The target was a helix-turn-helix transcriptional regulator from Streptosporangiales: MNASEESNSTADEAWDPDWQLVGLRLRTAREYLNFAQQYVSDATGIPRTAISEIERGARKVDSLELRKLAKLYRKPIGFFLDQDADAAEADHAALMLARTLGPLTDNDREQVLKFAEFLQSAYAARQEEDAR

The starting binder was a nanobody, numbered sequentially along its chain: QVQLQESGGGLVQAGGSLRLSCAASGSDFIPFDTGWYRQAPGKQRELLASIFSDGTTRYADSVKDRFTISRDNAKNTVYLQINSLKPEDTAVYYCNSEYDSGSGRSYDYWGQGTQVTVSS

Structure prediction before any mutation:
Amino acid sequence: MNASEESNSTADEAWDPDWQLVGLRLRTAREYLNFAQQYVSDATGIPRTAISEIERGARKVDSLELRKLAKLYRKPIGFFLDQDADAAEADHAALMLARTLGPLTDNDREQVLKFAEFLQSAYAARQEEDAR
Amino acid sequence: QVQLQESGGGLVQAGGSLRLSCAASGSDFIPFDTGWYRQAPGKQRELLASIFSDGTTRYADSVKDRFTISRDNAKNTVYLQINSLKPEDTAVYYCNSEYDSGSGRSYDYWGQGTQVTVSS
């Protein structure tokens, strides 16, 4: 009965690291194209609230939904589903850096890096984020 | 610049209740979607409840019967009512609010968190 098997530590159902990465990849692709969530909703028939939940990793995207999103974003489905754990972790960090640093001055970049570190520490806050 | 501030945490006995607040301040903050999360020592942060721009709410199964999320637009505040508290609810509670810039880019804001400690 230990919930640690499925809904804890490494594979929590509501906040699963794999689904967080899939969601971040989807969100990044949408933002790269400058699509609002409502536009994607209108184009795919997926409710906007579901797109929001999927992008946060709070909701698993099903295969038909992913096919629609991948088609709209002009990416192969495999782009969003990379299952290599090392590559997935590197992709997450790279995506966060791209969203944080690209448009900034040096001073603003430092501030956004602190915010990115906060988000990373919230995700990886398994007591390893104590380099502060 | 938008800032979120959680409040309402504290020490409470098992079976008790608290109301957490997430107040937004800044020049023109109107959140689209707001979520409440918690993180207990040694565990990953988990999403507990969300309230979306259209008023729709959603709850994690683990808290569905005990927690209620609501919003007061006049006060620019989202609340989480947490009832029938158990020691396993002890955690830091965070709010997150998404703000859509209108250019297709979404921005997330996080509060600093408020501690809830439930004694048995």
């Amino acid at each position: 009965m230990n919930a640690s098997e499925e809904s804890n530590s490494t594979a929590d159902e509501a906040w699963d690291p794999d689904w967080q990465l899939v969601g971040l990849r989807l969100r990044t692709a949408r933002e790269y194209l400058n699509f609002a969530q409502q536009y994607v909703s209108d184009a795919t028939g997926i409710p906007r609230t579901a797109i929001s939940e999927i992008e946060r990793g709070a909701r698993k995207v099903d295969s038909l939904e992913l096919r629609k999103l991948a088609k709209l974003y002009r990416k192969p489905i495999g782009f969003f589903l990379d299952q290599d754990a090392d590559a997935a972790e590197a992709d997450h960090a790279a995506l966060m850096l791209a969203r944080t640093l690209g448009p900034l001055t040096d001073n603003d970049r430092e501030q956004v890096l602190k915010f990115a570190e906060f988000l990373q520490s919230a995700y990886a806050a398994r007591q390893e984020e104590d380099a502060r | 610049q938008v800032q979120l501030q959680e409040s309402g945490g504290g020490l409470v006995q098992a079976g008790g209740s608290l109301r957490l607040s997430c107040a937004a301040s800044g020049s023109d903050f109107i959140p689209f979607d707001t979520g409440w999360y918690r993180q207990a020592p040694g565990k990953q942060r988990e999403l507990l409840a969300s309230i979306f721009s259209d008023g729709t709410t959603r709850y994690a199964d683990s808290v569905k019967d005990r927690f209620t999320i609501s919003r007061d637009n006049a006060k620019n505040t989202v609340y989480l009512q947490i009832n029938s508290l158990k020691p396993e609810d002890t955690a830091v509670y965070y709010c997150n609010s998404e703000y859509d810039s209108g250019s297709g880019r979404s921005y997330d804001y996080w509060g600093q968190g408020t501690q809830v400690t439930v004694s048995s």

The site was largely helical and rich in arginine. On one side, binder D33 and S53 engaged target R48, binder F52 lay against target T49, S52 and E53, and binder R58 paired with target E53. In CDR3, E98 and D108 formed salt bridges with target R56 and R27, respectively, while G104 and S106 hydrogen-bonded around target R30. All structures and binding outcomes here were computed, and none was measured.

With D54E+S101D, predicted binding was stronger, and this mutant became the baseline. In CDR2, D54 had only grazed target T49, whereas E54, one methylene longer, formed a salt bridge with target R48. The pose shifted, and binder R58 gained a hydrogen bond to target T49. CDR3 position 101 made no lasting contact either way, so the glutamate was the likelier contributor.

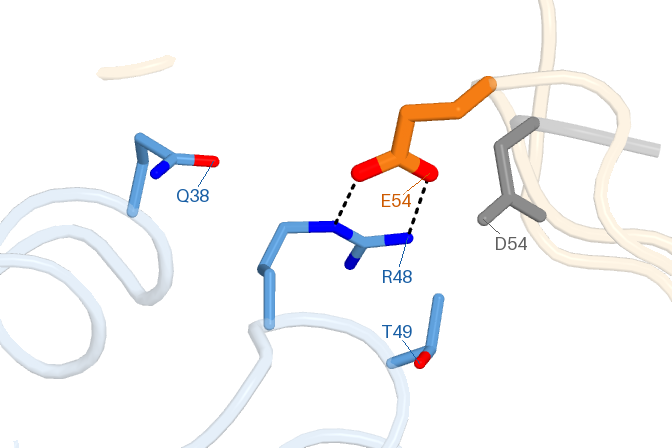
D54E is shown with the old side chain in gray, the new in orange, and target Q38, R48 and T49 in blue. In every panel, a dashed line is a polar contact in that particular model; the text counts only contacts that most of the models share.

Y99L+S106T, both in CDR3, came out ahead in the prediction and was carried forward. Neither residue at 99 engaged the target steadily. T106 kept serine's backbone hydrogen bond to target E31, added bonds to target R30 and R99, and rested against target R27, plausibly helped by its extra methyl. Binder S50, S53 and D100 gained polar contacts, while R58 and G104 each lost a hydrogen bond.

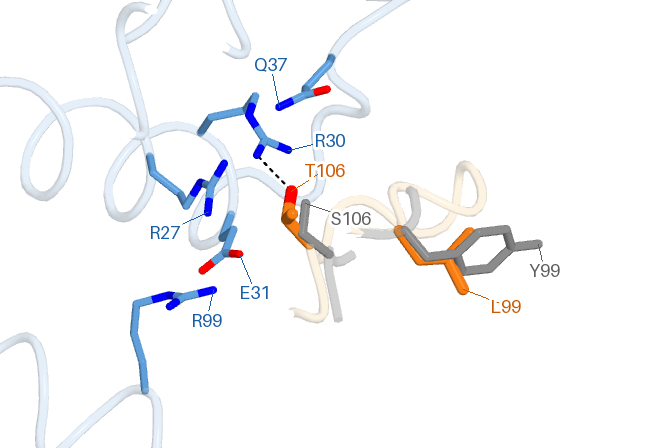
Y99L+S106T is shown near target R27, R30, E31 and R99, with the old binder laid onto the new pose.

E54D+D101S+T106S was predicted to be severely damaging. The mutant could not be placed reliably on the target, leaving no new contacts to interpret. The substitutions had removed both the glutamate that reached target R48 and the threonine beside target R27.

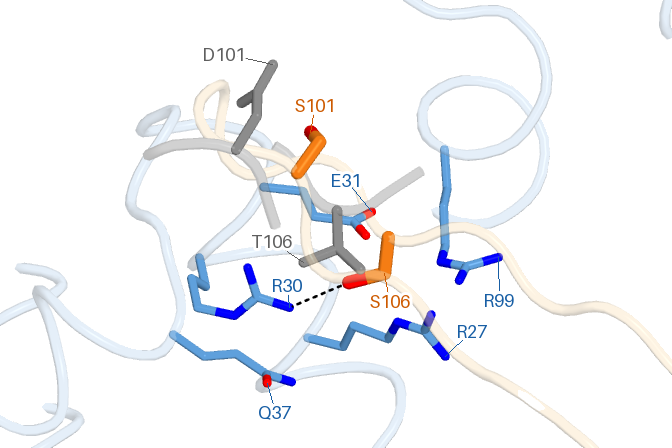
T106S and D101S are shown with target R27, R30, E31, Q37 and R99.

Predicted binding was much weaker for E98D+G104S. The shorter D98 retained salt bridges to target R27 and R56 but no longer packed against the latter, suggesting that reach mattered as well as charge. S104, like the glycine, only skimmed the target. Binder S50, S53 and D100 also lost polar contacts with target arginines.

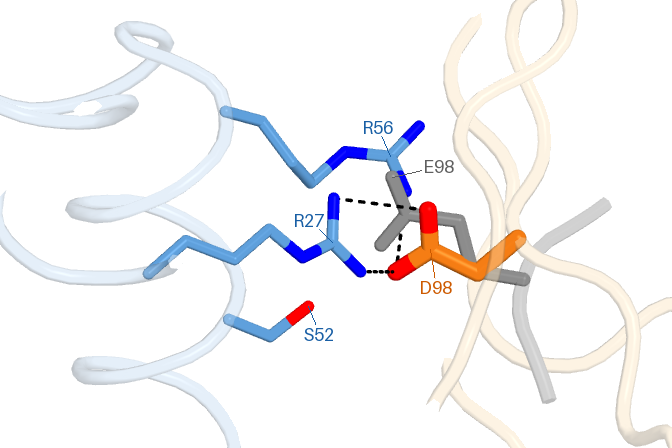
E98D is shown with target R27, S52 and R56.

S53L+R58Y+N96S fell far behind in the prediction, with no dependable binding mode. Leucine lacked the hydroxyl that binder S53 had offered target R48, and tyrosine could not replace the salt bridge to target E53. Binder N96 had only brushed target R56, making the CDR2 changes the more obvious suspects.

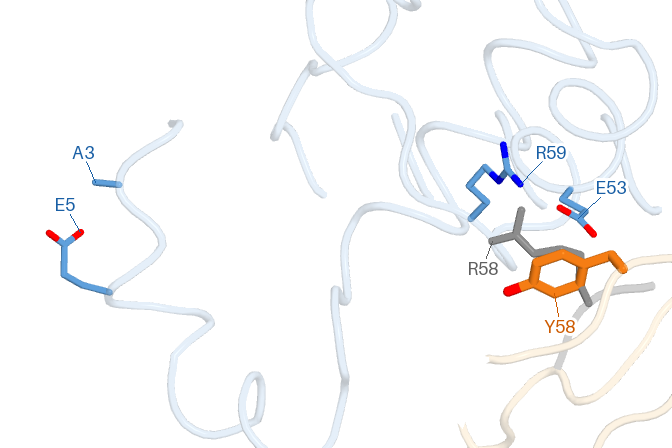
R58Y is shown with target A3, E5, E53 and R59.

E54D+G102P was predicted to be tolerated, and the baseline stood. D54 gave up the salt bridge to target R48, while P102, like glycine, hardly met target A36. Nearby, binder D100 traded its salt bridge with target R30 for contacts with target A36 and the Q38 backbone, and binder G104 regained its bond to target R30. Gains along CDR3 may have offset the CDR2 loss.

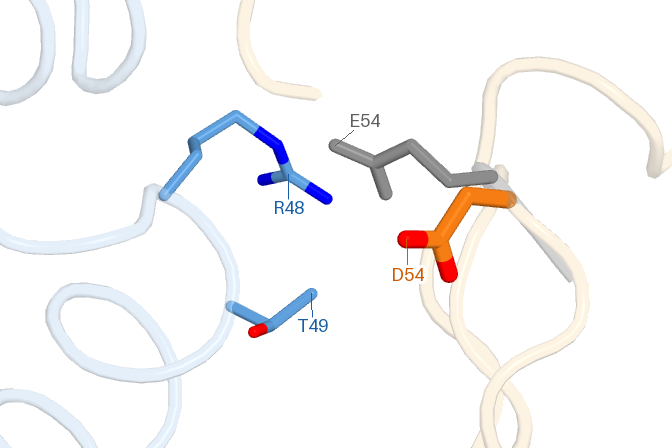
E54D is shown with target R48 and T49.

For E54D+T106S, predicted binding was far weaker. D54 again fell short of target R48, and S106 kept hydrogen bonds to target R30 and E31 but lost hold of target R27 and R99. Since E54D had been tolerated alongside proline, this pointed toward the threonine's importance, although neither substitution was tested alone.

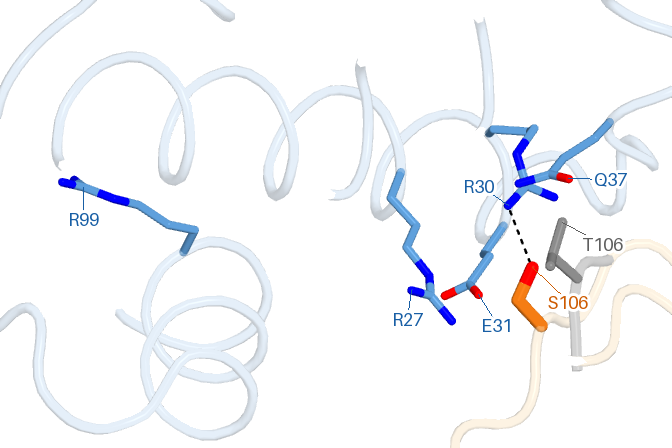
T106S is shown with target R27, R30, E31 and R99.

N96T+T106N came out far behind in the prediction. N106 preserved the backbone bonds to target E31 and R99, but lost the packing against target R27 and the bond to target R30. T96 made no persistent contact, and binder S50 and D100 lost polar interactions. Asparagine, like serine, seemed a poor replacement for threonine's combination of methyl and hydroxyl.

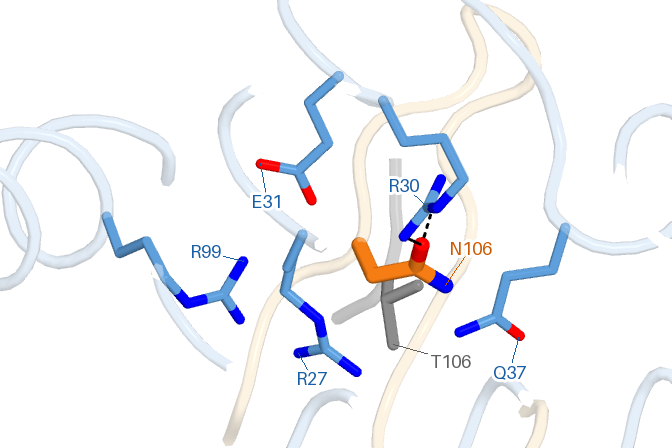
T106N is shown with target R27, R30, E31 and R99.

F52V+S53R left predicted binding about unchanged and was not kept. Of phenylalanine's three target partners, the smaller V52 retained only T49. R53 replaced a hydrogen bond to target R48 with packing, bringing two positive charges close together. The pose shifted, and new contacts from binder D33, Y37 and L47 to target R56 may have compensated.

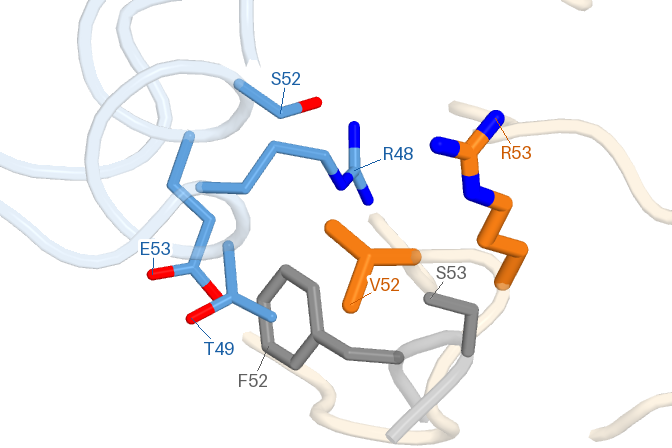
F52V+S53R is shown with target R48, T49, S52 and E53.

D33M+R58K was predicted to be highly damaging. In CDR1, D33 had made a salt bridge to target R48 and a hydrogen bond to target S52. Methionine made neither, leaning on target R56 in a shifted pose. K58 preserved both packing and charge pairing with target E53, so the missing carboxylate seemed the likelier cause.

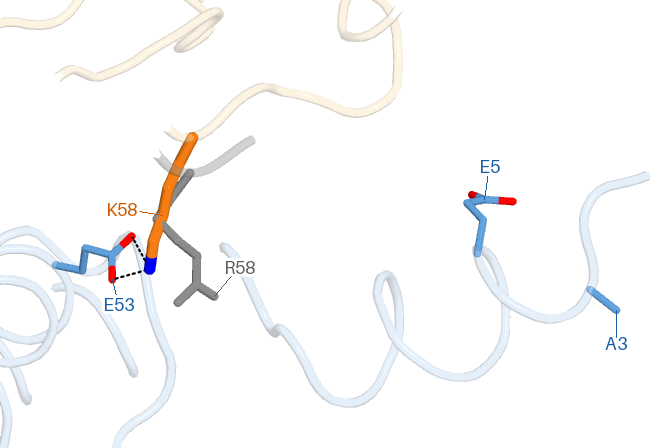
R58K is shown with target A3, E5 and E53.

Predicted binding was much weaker with S103Y+G104A. Y103 remained as peripheral to target N34 as serine had been, and A104 actually gained a backbone bond to target R30 and packing against target N34 and F35. These local contacts did not explain the result, although binder F52, R58 and D100 each lost an interaction elsewhere.

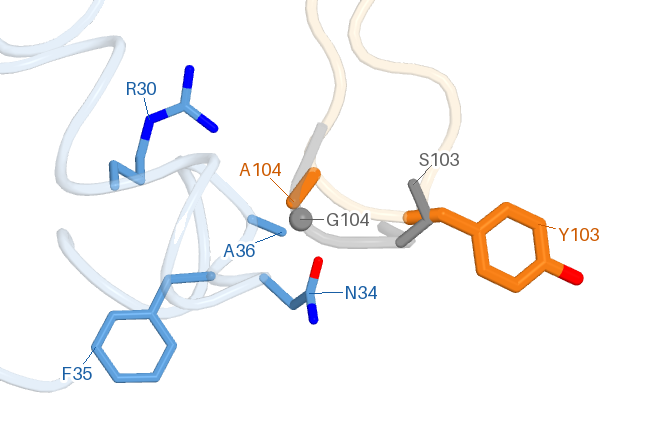
S103Y+G104A is shown with target R30, N34, F35 and A36.

R58G+D100G landed far behind in the prediction. Binder R58 had paired with target E53, and binder D100 with target R30 and the Q37 backbone. Neither glycine held a contact, and the pose moved. Removing complementary charges from two loops probably cost anchoring on both sides of the site.

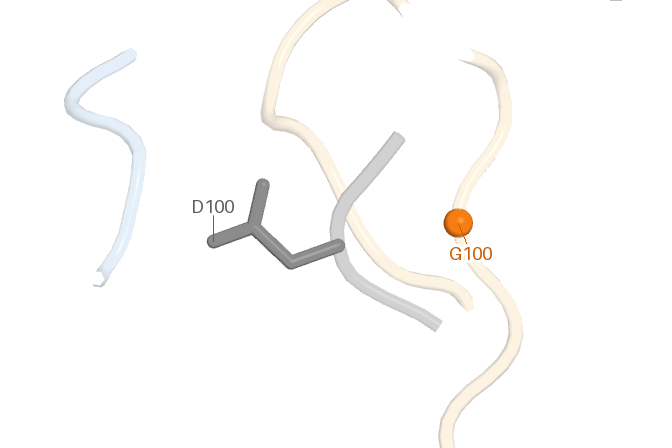
D100G is shown with the old binder laid onto the new pose and no target residue near enough to draw.

F29L+I30S+G102P was predicted to be advantageous and became the baseline. CDR1 positions 29 and 30 had no stable target contact before or after, and P102 only grazed target A36. As in the earlier proline mutant, binder D100 left target R30 for A36 and the Q38 backbone, while binder G104 bonded to target R30. That recurrence suggested that proline shaped CDR3 by restricting its backbone, though its contribution could not be separated from the CDR1 substitutions.

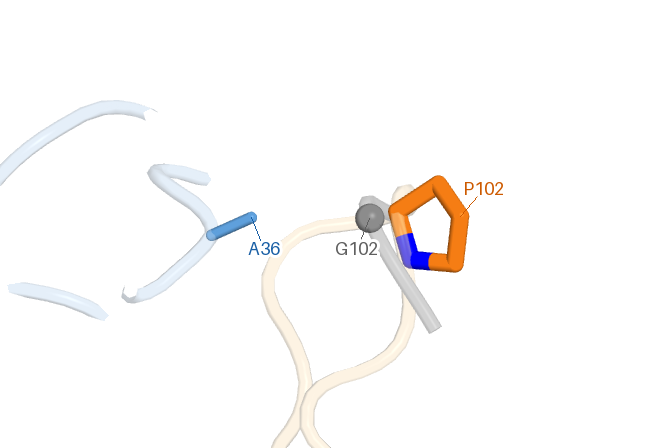
G102P is shown with target A36.

With D33S+R58K, predicted binding was far weaker, and no convincing complex emerged. Serine could not reproduce aspartate's salt bridge with target R48. Both mutants at binder position 33 also carried R58K, however, so a cost from the lysine remained possible.

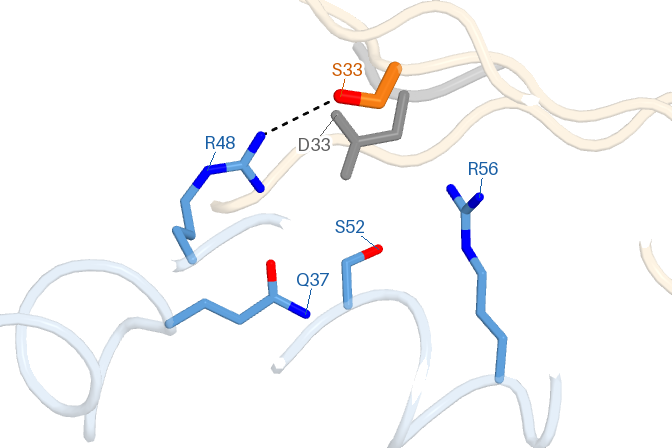
D33S is shown with target Q37, R48, S52 and R56.

E54D+E98L+T106S was predicted to be very damaging, and its placement on the target was uncertain. It repeated an already unfavorable pair of substitutions and also removed the carboxylate facing target R27, so leucine's own effect could not be read.

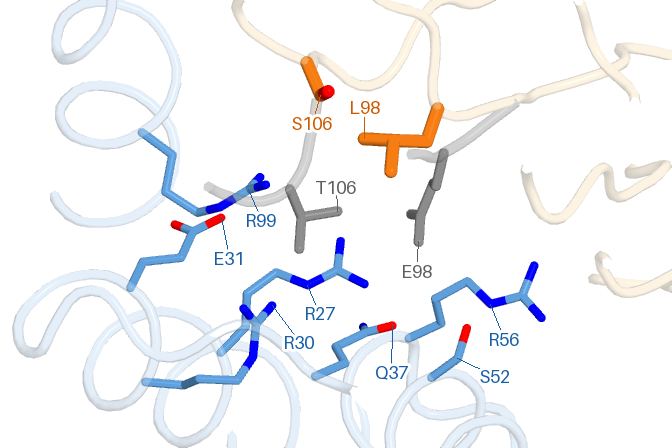
T106S and E98L are shown near target R27, R30, E31, R56 and R99, with the mutant laid onto the earlier design's pose.

The best design carried F29L+I30S+D54E+Y99L+S101D+G102P+S106T, with a confidently modelled interface and predicted binding far stronger than at the start: QVQLQESGGGLVQAGGSLRLSCAASGSDLSPFDTGWYRQAPGKQRELLASIFSEGTTRYADSVKDRFTISRDNAKNTVYLQINSLKPEDTAVYYCNSELDDPSGRTYDYWGQGTQVTVSS

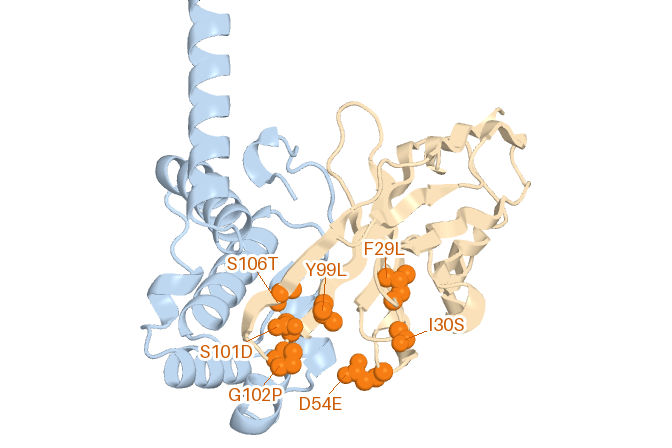
The whole final complex is shown with the target in pale blue, the binder in pale orange, and side chains that differ from the start as orange spheres.

Overall, the predictions favored a binder that met this target's arginines with acids of sufficient reach: D33 and E54 at target R48, and E98 between target R27 and R56. They favored the opposite charge, binder R58, against target E53. Binder S50 and S53 supplied small hydrogen-bonding groups and F52 a packing surface, although F52V+S53R was tolerated. In CDR3, the preferred arrangement had T106 against target R27, R30, E31 and R99, D100 along target A36 to Q38, proline at 102 and glycine at 104. The changes to avoid, each seen only in combination with others, were neutralizing binder D33 or D100, shortening or neutralizing E98, replacing R58 or T106, and adding a side chain at G104.